# Side-chain swaps in a nanobody against a YchJ-like protein

The target is a YchJ-like middle NTF2-like domain-containing protein from Pseudoalteromonas. Its binding site combines a glutamate-bearing helix with hydrophobic side chains from nearby helices and strands. All structures and outcomes here are computational predictions, untested by experiment.

Target sequence: MCHCGLPQPFADCCGRFVSRAIDAPDAQSLMRSRYSAFCEQAIDYLCFTCSEKALEQNPREEVAEFAQAAHFVRLHIMDYEPGDALAYVEFKAFYIIADTLHCIHERSQFIQQHHQWKYDSGQLFEAADVKLRRNDPCPCLSGNKFKKCCMS

Starting nanobody: QVQLVESGGGLVQAGGSLRLSCAASGFTDYIVLTHWYRQAPGKEREWVAAIFSLTGKTHYADSVKGRFTISRDNAKNTVYLQMNSLKPEDTAVYYCNVKVRPGLMQQEDYWGQGTQVTVSA

Backbone model:
């Protein structure tokens, strides 16, 4: 299963885009591949898939620090508004730091530059943190307890 | 409610030392890094130093390298700026700034109210 939640292995799914073997064909594929890039700490891909505006606002070293600190466990695509030049993807991305589950709820705008989809900006929605206990079901939805799964 | 509170400023003679503190509270988003900035009267705010939260990696402006040290106490959620060999040119209001990431590629800055440092000849 790919990091992004699709049933194919990473190499046959987002790995094709993260390796830059082929371009993501639409904004939803780009969003899934960028999530997978955070999981893989593929910082070059994250920078490559930003618009000039987004790149300027997100220095590489700061993105790398966050990707290293955050243990991403799940992506949920809530809505997708396709378009030719402009598209939107609304998602929840879940990550763990220490024993706290964080949720990013964002509606991201994607644009095309030179026939490639790029992340441009995002609108944030409120999301609550959750304190995880050792015996809680793991938030990655593996069916295991947190202590036997994402805790380590 | 998020707060940044600077302390430790004051009047000191040239060649002296001060330690500034920046205490952060109420943050639920991950703090990626903390900066110190300073602003002398009639001048633009200038960057002084930074420390990354996870790695502890530090960066300094050329004007303060070797004299200032930034550090972090994770237990107190506090960042320090140790200022040694102070010069009259270091006179400024010193501001703490934190960068957080509420989104994957969305960041926000928070600023303290500042603490005055005055270095007399």
């Amino acid at each position: 299963m790919c990091h992004c939640g699709l049933p194919q292995p990473f190499a046959d799914c987002c790995g094709r885009f993260v390796s830059r073997a082929i371009d993501a064909p639409d904004a939803q594929s780009l969003m899934r591949s960028r999530y997978s890039a955070f999981c893989e700490q593929a910082i070059d891909y994250l920078c490559f898939t930003c618009s000039e505006k987004a790149l300027e606002q997100n220095p590489r070293e700061e993105v790398a620090e966050f990707a290293q600190a955050a243990h991403f466990v799940r992506l949920h695509i809530m809505d997708y508004e396709p378009g030719d030049a402009l598209a939107y993807v609304e998602f929840k991305a879940f990550y763990i730091i220490a024993d706290t589950l964080h949720c990013i709820h964002e509606r991201s705008q994607f644009i095309q530059q030179h026939h490639q989809w790029k992340y441009d900006s995002g609108q944030l929605f409120e999301a609550a943190d959750v304190k995880l206990r050792r015996n809680d079901p793991c938030p990655c939805l593996s069916g295991n307890k947190f202590k036997k799964c994402c805790m380590s | 409610q998020v707060q940044l509170v600077e302390s430790g400023g004051g009047l000191v003679q040239a060649g002296g030392s001060l330690r500034l503190s920046c205490a952060a509270s109420g943050f639920t988003d991950y703090i990626v890094l903390t900066h110190w900035y300073r602003q002398a009267p009639g001048k633009e705010r200038e960057w002084v130093a930074a420390i990354f939260s996870l790695t502890g990696k530090t960066h300094y402006a050329d004007s303060v390298k070797g004299r200032f040290t930034i550090s972090r106490d994770n237990a107190k959620n506090t960042v320090y700026l140790q200022m040694n060999s102070l010069k009259p040119e270091d006179t400024a209001v010193y501001y703490c700034n934190v960068k957080v990431r509420p989104g994957l590629m969305q960041q926000e800055d928070y600023w303290g109210q500042g603490t005055q440092v005055t270095v007399s000849a």

Numbering runs sequentially along each chain, without an antibody scheme. Every swap is in one of the nanobody's binding loops, CDR1 to CDR3. Each mutant is made from, and compared with, the current lead, initially the starting nanobody.

## Around the acidic helix

In CDR2, Phe52 rests on target Glu61, Glu62 and Glu65; in CDR3, Pro102 rests on target Leu124. Does Phe52Glu/Pro102Val tighten or loosen the modelled complex?

Prediction: Neither, so the lead stays. Val102 still meets Leu124, but Glu52 finds no steady partner, and binder Val32 and Leu33 lose their packing. New contacts from binder Thr28, including a hydrogen bond to target His102, may compensate.

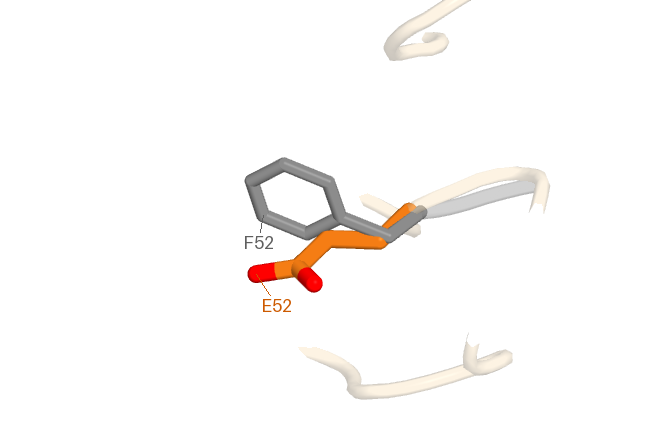
Phe52Glu, with the old binder laid onto the new pose, in the close-up colours of gray (old side chain), orange (new) and blue (target residues, none near enough here). Here and below, any dashes link polar atoms that lie close in one sampled model; the text counts only contacts that most of the models share.

Tyr30 in CDR1 hydrogen-bonds to target Glu65 and lies against Ala69 and Ile97. Arg101 in CDR3 hydrogen-bonds to target Asn58 and leans on Phe66. What is the call on Tyr30Pro/Arg101Gln: keep, cut or indifferent?

Prediction: Cut; computed binding is far worse. Pro30 touches only target Tyr95, and Gln101 retains Phe66 but loses Asn58. Binder Val32 and Ser53 also lose their hold on the helix. Either swap could be responsible.

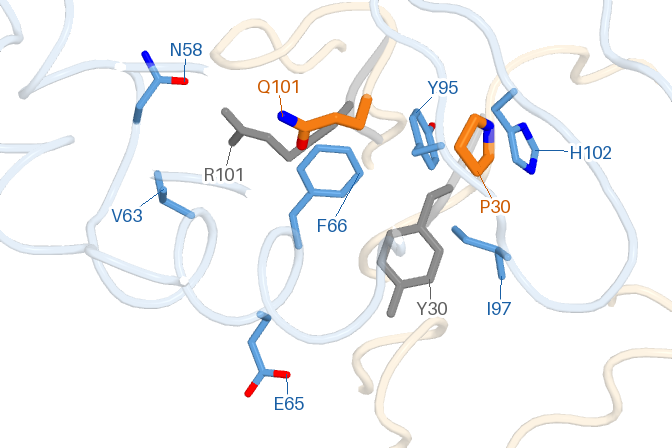
Tyr30Pro/Arg101Gln, with target Asn58, Glu65, Phe66, Tyr95 and Ile97.

Val32 in CDR1 sits against target Glu62 and Glu65. Is predicted binding worse or better with Val32Ile?

Prediction: Neither. The longer side chain also reaches target Phe66, but binder Thr55 loses its hydrogen bond to Glu65, perhaps cancelling the gain.

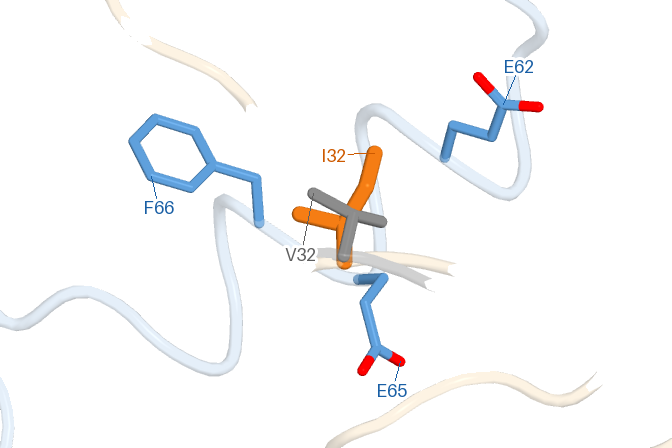
Val32Ile beside target Glu62, Glu65 and Phe66.

Its neighbour Leu33 touches target Glu62. Does Leu33Trp tighten or loosen the modelled complex?

Prediction: It loosens it greatly. Trp33 adds a hydrogen bond to Glu62, but binder Val32 and Phe52 lose that glutamate, and Tyr30 loses its bond to Glu65. The bulky indole probably displaces the surrounding contacts.

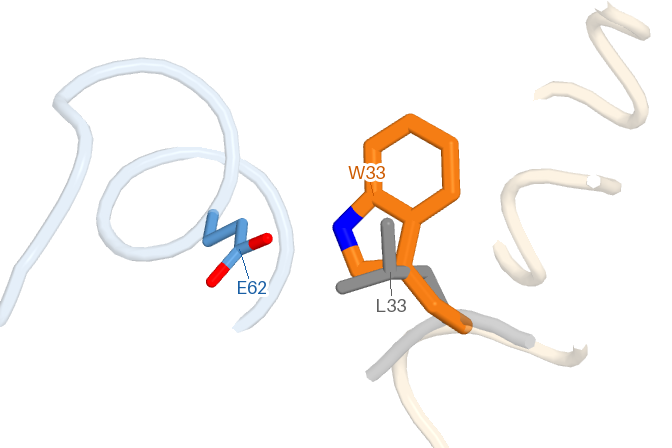
Leu33Trp beside target Glu62.

Thr55 in CDR2 hydrogen-bonds to target Glu65, and Lys99 in CDR3 forms a salt bridge with target Glu62. Keep, cut or indifferent on Thr55Ile/Lys99Tyr?

Prediction: Cut; modelled binding falls sharply. Both new residues merely graze the target, although binder Arg101 takes up a salt bridge with Glu62. Removing a hydroxyl and a positive charge plausibly suits this acidic surface poorly, but their separate costs are unknown.

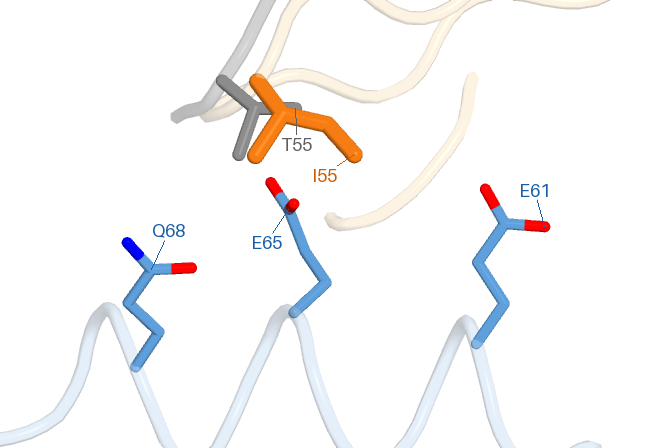
Thr55Ile, with target Glu61, Glu65 and Gln68.

Leu54 in CDR2 bonds to target Glu65 through its backbone and covers Gln68 and Ala69. Is predicted binding worse or better with Leu54Phe?

Prediction: Better, and this mutant becomes the current lead. Its partners are unchanged, so they do not explain the gain. A flat ring may cover the helix more fully beside the small Ala69.

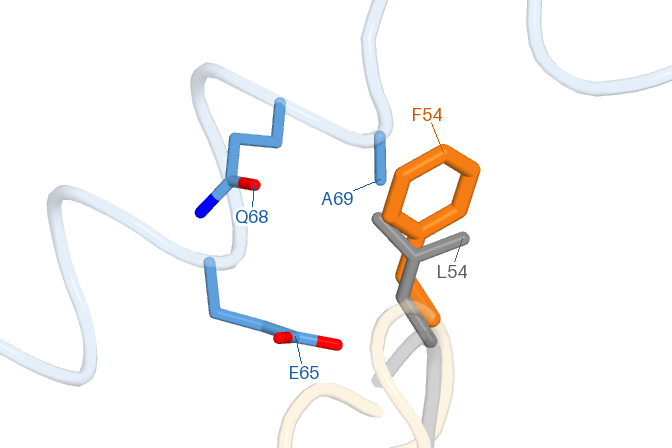
Leu54Phe against target Glu65, Gln68 and Ala69.

## The CDR3 tip and the hydrophobic pocket

Binder Leu104 nestles among target Phe38, Phe72, Phe91 and Ile104. Does Leu104Ile tighten or loosen the modelled complex?

Prediction: It loosens it. The isoleucine keeps all three phenylalanines and makes a backbone bond to target Glu106, but trades target Ile104 for Tyr119. Branching nearer the backbone probably fits this pocket less well.

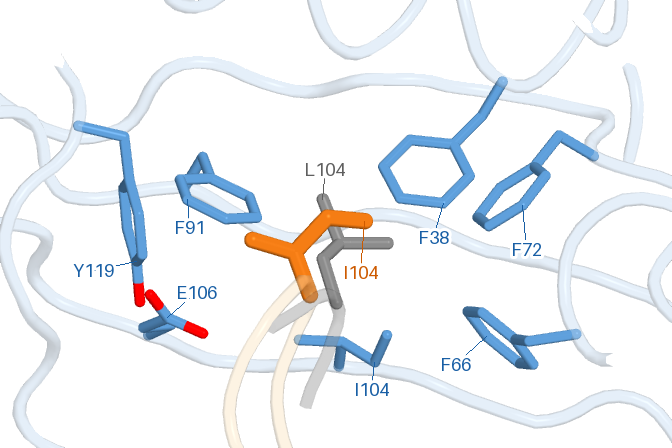
Leu104Ile among target Phe38, Phe72, Phe91, Ile104, Glu106 and Tyr119.

Gly103 in CDR3 only brushes target Phe66, Ile104, Glu106 and Leu124, while binder Phe54 covers target Gln68 and Ala69. What is the call on Phe54Ile/Gly103Phe?

Prediction: Cut; computed binding is far worse, with no reliable placement of the nanobody. A ring at 103 may not fit, though the loss of the ring at 54 could also contribute.

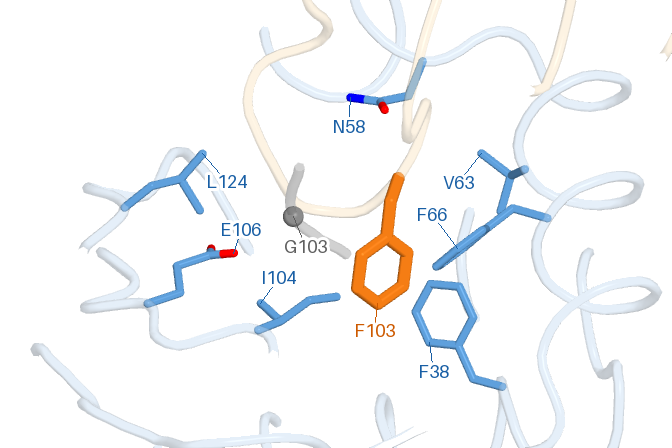
Gly103Phe laid onto the earlier pose, near target Phe38, Phe66, Ile104, Glu106 and Leu124.

Is predicted binding worse or better with Gly103Glu alone, at that same lightly touching position?

Prediction: Much worse, and the binding arrangement is uncertain. Glycine may be needed for its small size or backbone freedom, and an acid near target Glu106 could add repulsion.

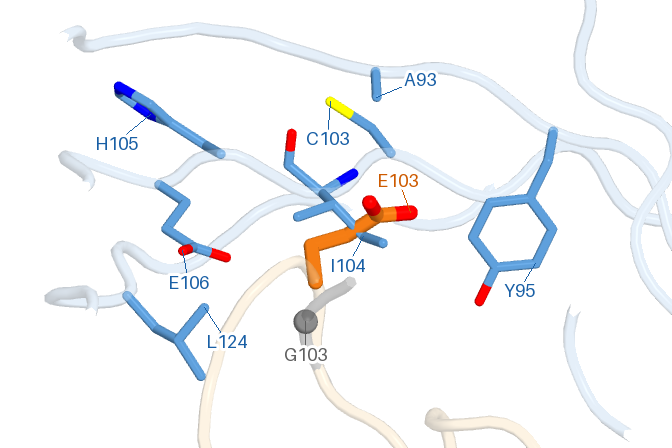
Gly103Glu laid onto the earlier pose, near target Tyr95, Ile104, Glu106 and Leu124.

In the current lead, Tyr30 lies against target Ala69 and Ile97, and Gly103 skims the target near Glu106. Does Tyr30Arg/Gly103Asp tighten or loosen the modelled complex?

Prediction: It loosens it greatly, leaving no trustworthy pose. Both swaps bring charge near hydrophobic target residues, and this pair alone cannot apportion the damage.

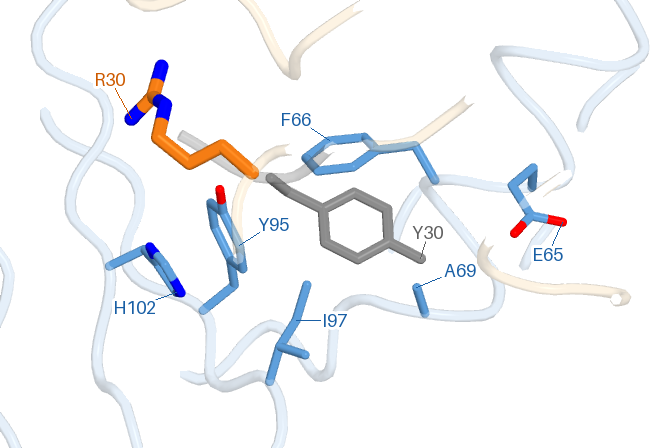
Tyr30Arg laid onto the earlier pose, near target Glu65, Phe66, Ala69 and Ile97.

## Along CDR2 and CDR3

Lys57 in CDR2 forms a salt bridge with target Glu61. Keep, cut or indifferent on Lys57Asp?

Prediction: Indifferent; computed binding is about level, and Lys57 stays. Asp57 has no lasting partner, while binder Thr28, Tyr30 and Leu104 gain contacts. The bridge seems dispensable, perhaps because water weakens an exposed charge pair.

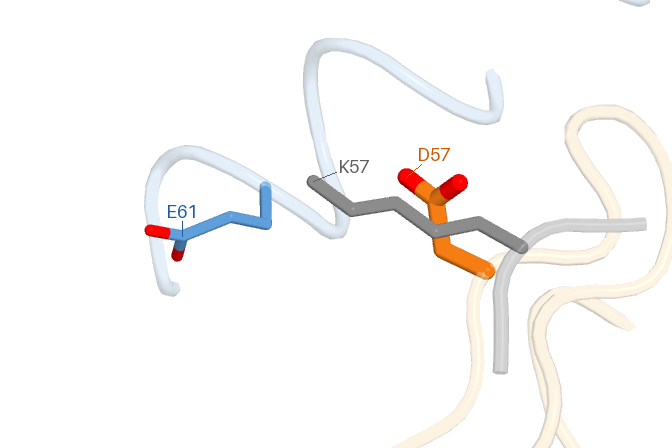
Lys57Asp near target Glu61.

Binder Phe52 covers the helix glutamates. Met105 in CDR3 contacts target Phe38, Asn58, Val63 and Tyr119, with a backbone bond to Asn58. Is predicted binding worse or better with Phe52Arg/Met105Leu?

Prediction: Far worse, without a dependable pose. Branched leucine may fit poorly where flexible methionine lies, or arginine may disturb the helix contacts despite its complementary charge. Neither is tested alone.

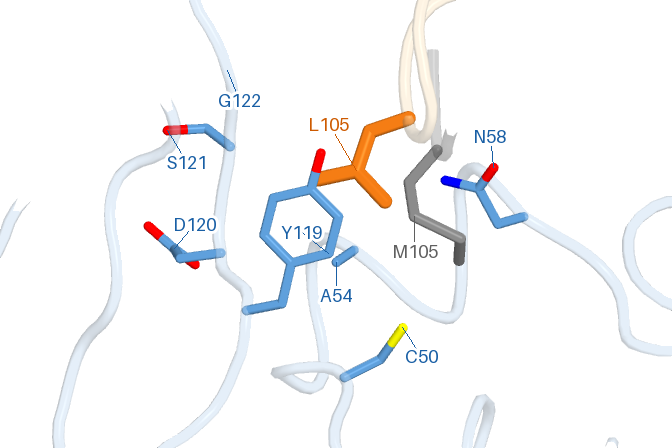
Met105Leu, with target Cys50, Ala54, Asn58 and Tyr119.

Back at binder Gly103, which skims target Glu106 and Leu124, does Gly103Asp by itself tighten or loosen the modelled complex?

Prediction: It loosens it greatly, again with no clear placement. Aspartate is thus enough to account for the Tyr30Arg/Gly103Asp result, leaving the effect of Arg30 unknown.

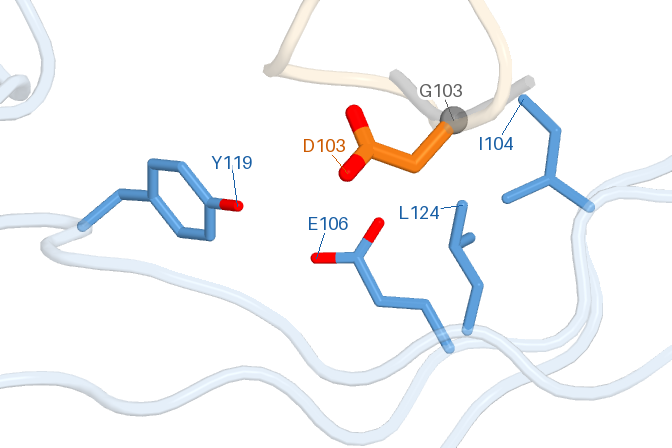
Gly103Asp near target Ile104, Glu106, Tyr119 and Leu124.

With binder Phe54 on target Gln68 and Ala69, and Gly103 just reaching target Leu124, what is the call on Phe54Tyr/Gly103Ala?

Prediction: Cut; modelled binding worsens. Tyr54 preserves the ring's contacts and Ala103 now presses on Leu124, so the partners alone offer no explanation.

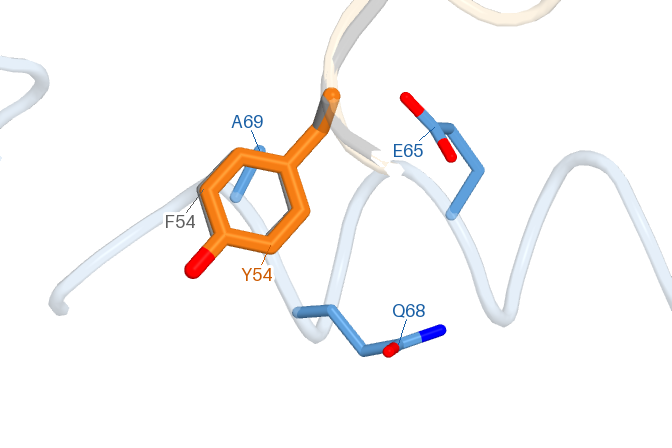
Phe54Tyr from the double mutant, against target Glu65, Gln68 and Ala69.

Is predicted binding worse or better with only Phe54Tyr on that stretch of helix?

Prediction: Neither, so Phe54 stays. Tyr54 has the same partners, and its hydroxyl appears harmless. This implicates Ala103 in the preceding loss: even a methyl group may crowd the site or strain the loop.

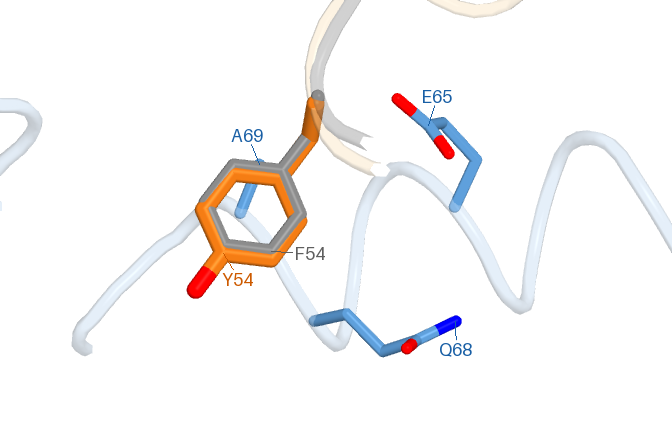
Phe54Tyr alone, against target Glu65, Gln68 and Ala69.

## CDR1 and the flanks of the CDR3 tip

Binder Tyr30 spans target Ala69 and Ile97, and binder Pro102 rests on target Leu124. Does Tyr30Thr/Pro102Glu tighten or loosen the modelled complex?

Prediction: It loosens it. Thr30 reaches only Ile97, Glu102 hardly meets the target, and binder Val32, Phe54 and His59 each lose a helix contact. Reduced hydrophobic cover at either swapped position could explain this.

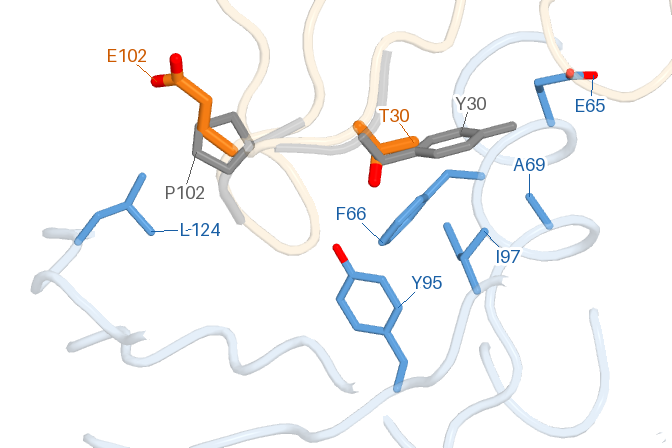
Tyr30Thr/Pro102Glu, with target Ala69, Ile97 and Leu124.

Tyr30 still lies on target Ala69 and Ile97, while Gln107 in CDR3 hydrogen-bonds to the backbone of target Gln57. Keep, cut or indifferent on Tyr30Phe/Gln107Thr?

Prediction: Keep; computed binding improves, making this the current lead. Phe30 adds packing against target Glu65 and Phe66, whereas Thr107 gives up the hydrogen bond and binder Met105 loses target Val63. A ring without a hydroxyl may settle in more closely, but neither swap is isolated.

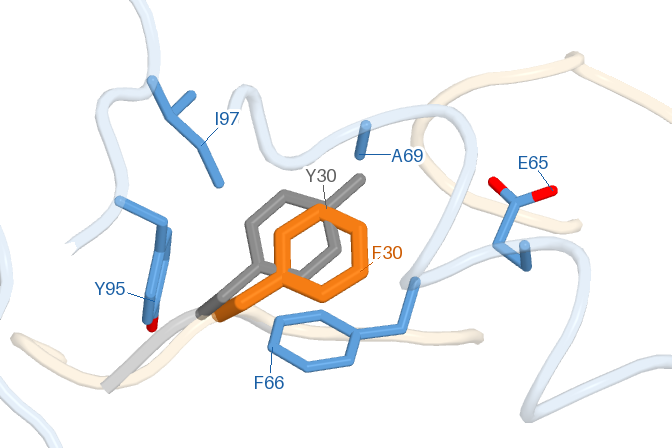
Tyr30Phe among target Glu65, Phe66, Ala69, Tyr95 and Ile97.

## The interface as a whole

The best design carries Tyr30Phe/Leu54Phe/Gln107Thr. It is predicted to bind far better than the starting nanobody, with a confidently modelled interface.

Final nanobody: QVQLVESGGGLVQAGGSLRLSCAASGFTDFIVLTHWYRQAPGKEREWVAAIFSFTGKTHYADSVKGRFTISRDNAKNTVYLQMNSLKPEDTAVYYCNVKVRPGLMQTEDYWGQGTQVTVSA

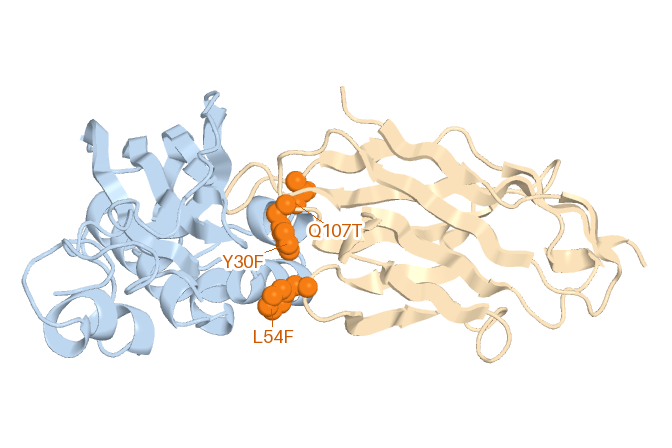
The final complex, with the target pale blue, the binder pale orange and the changed side chains as orange spheres.

The predictions favor aromatic rings along the target helix: phenylalanine or tyrosine at binder position 54, over target Gln68 and Ala69, and phenylalanine at 30, tested together with Thr107. In CDR3 they favor glycine at 103 and leucine at 104, in the pocket formed by target Phe38, Phe72 and Phe91.

Binder Thr55 and Lys99 supply polar partners for target Glu65 and Glu62, while Arg101 and Met105 hold target Asn58. These are sensible to retain, although each is changed only within a pair. Binder positions 32 and 57 appear more forgiving.

The predictions argue against any of the tested side chains at 103, isoleucine at 104 and tryptophan at 33. On this target, an added contact seems to count for less than preserving the fit of its neighbours.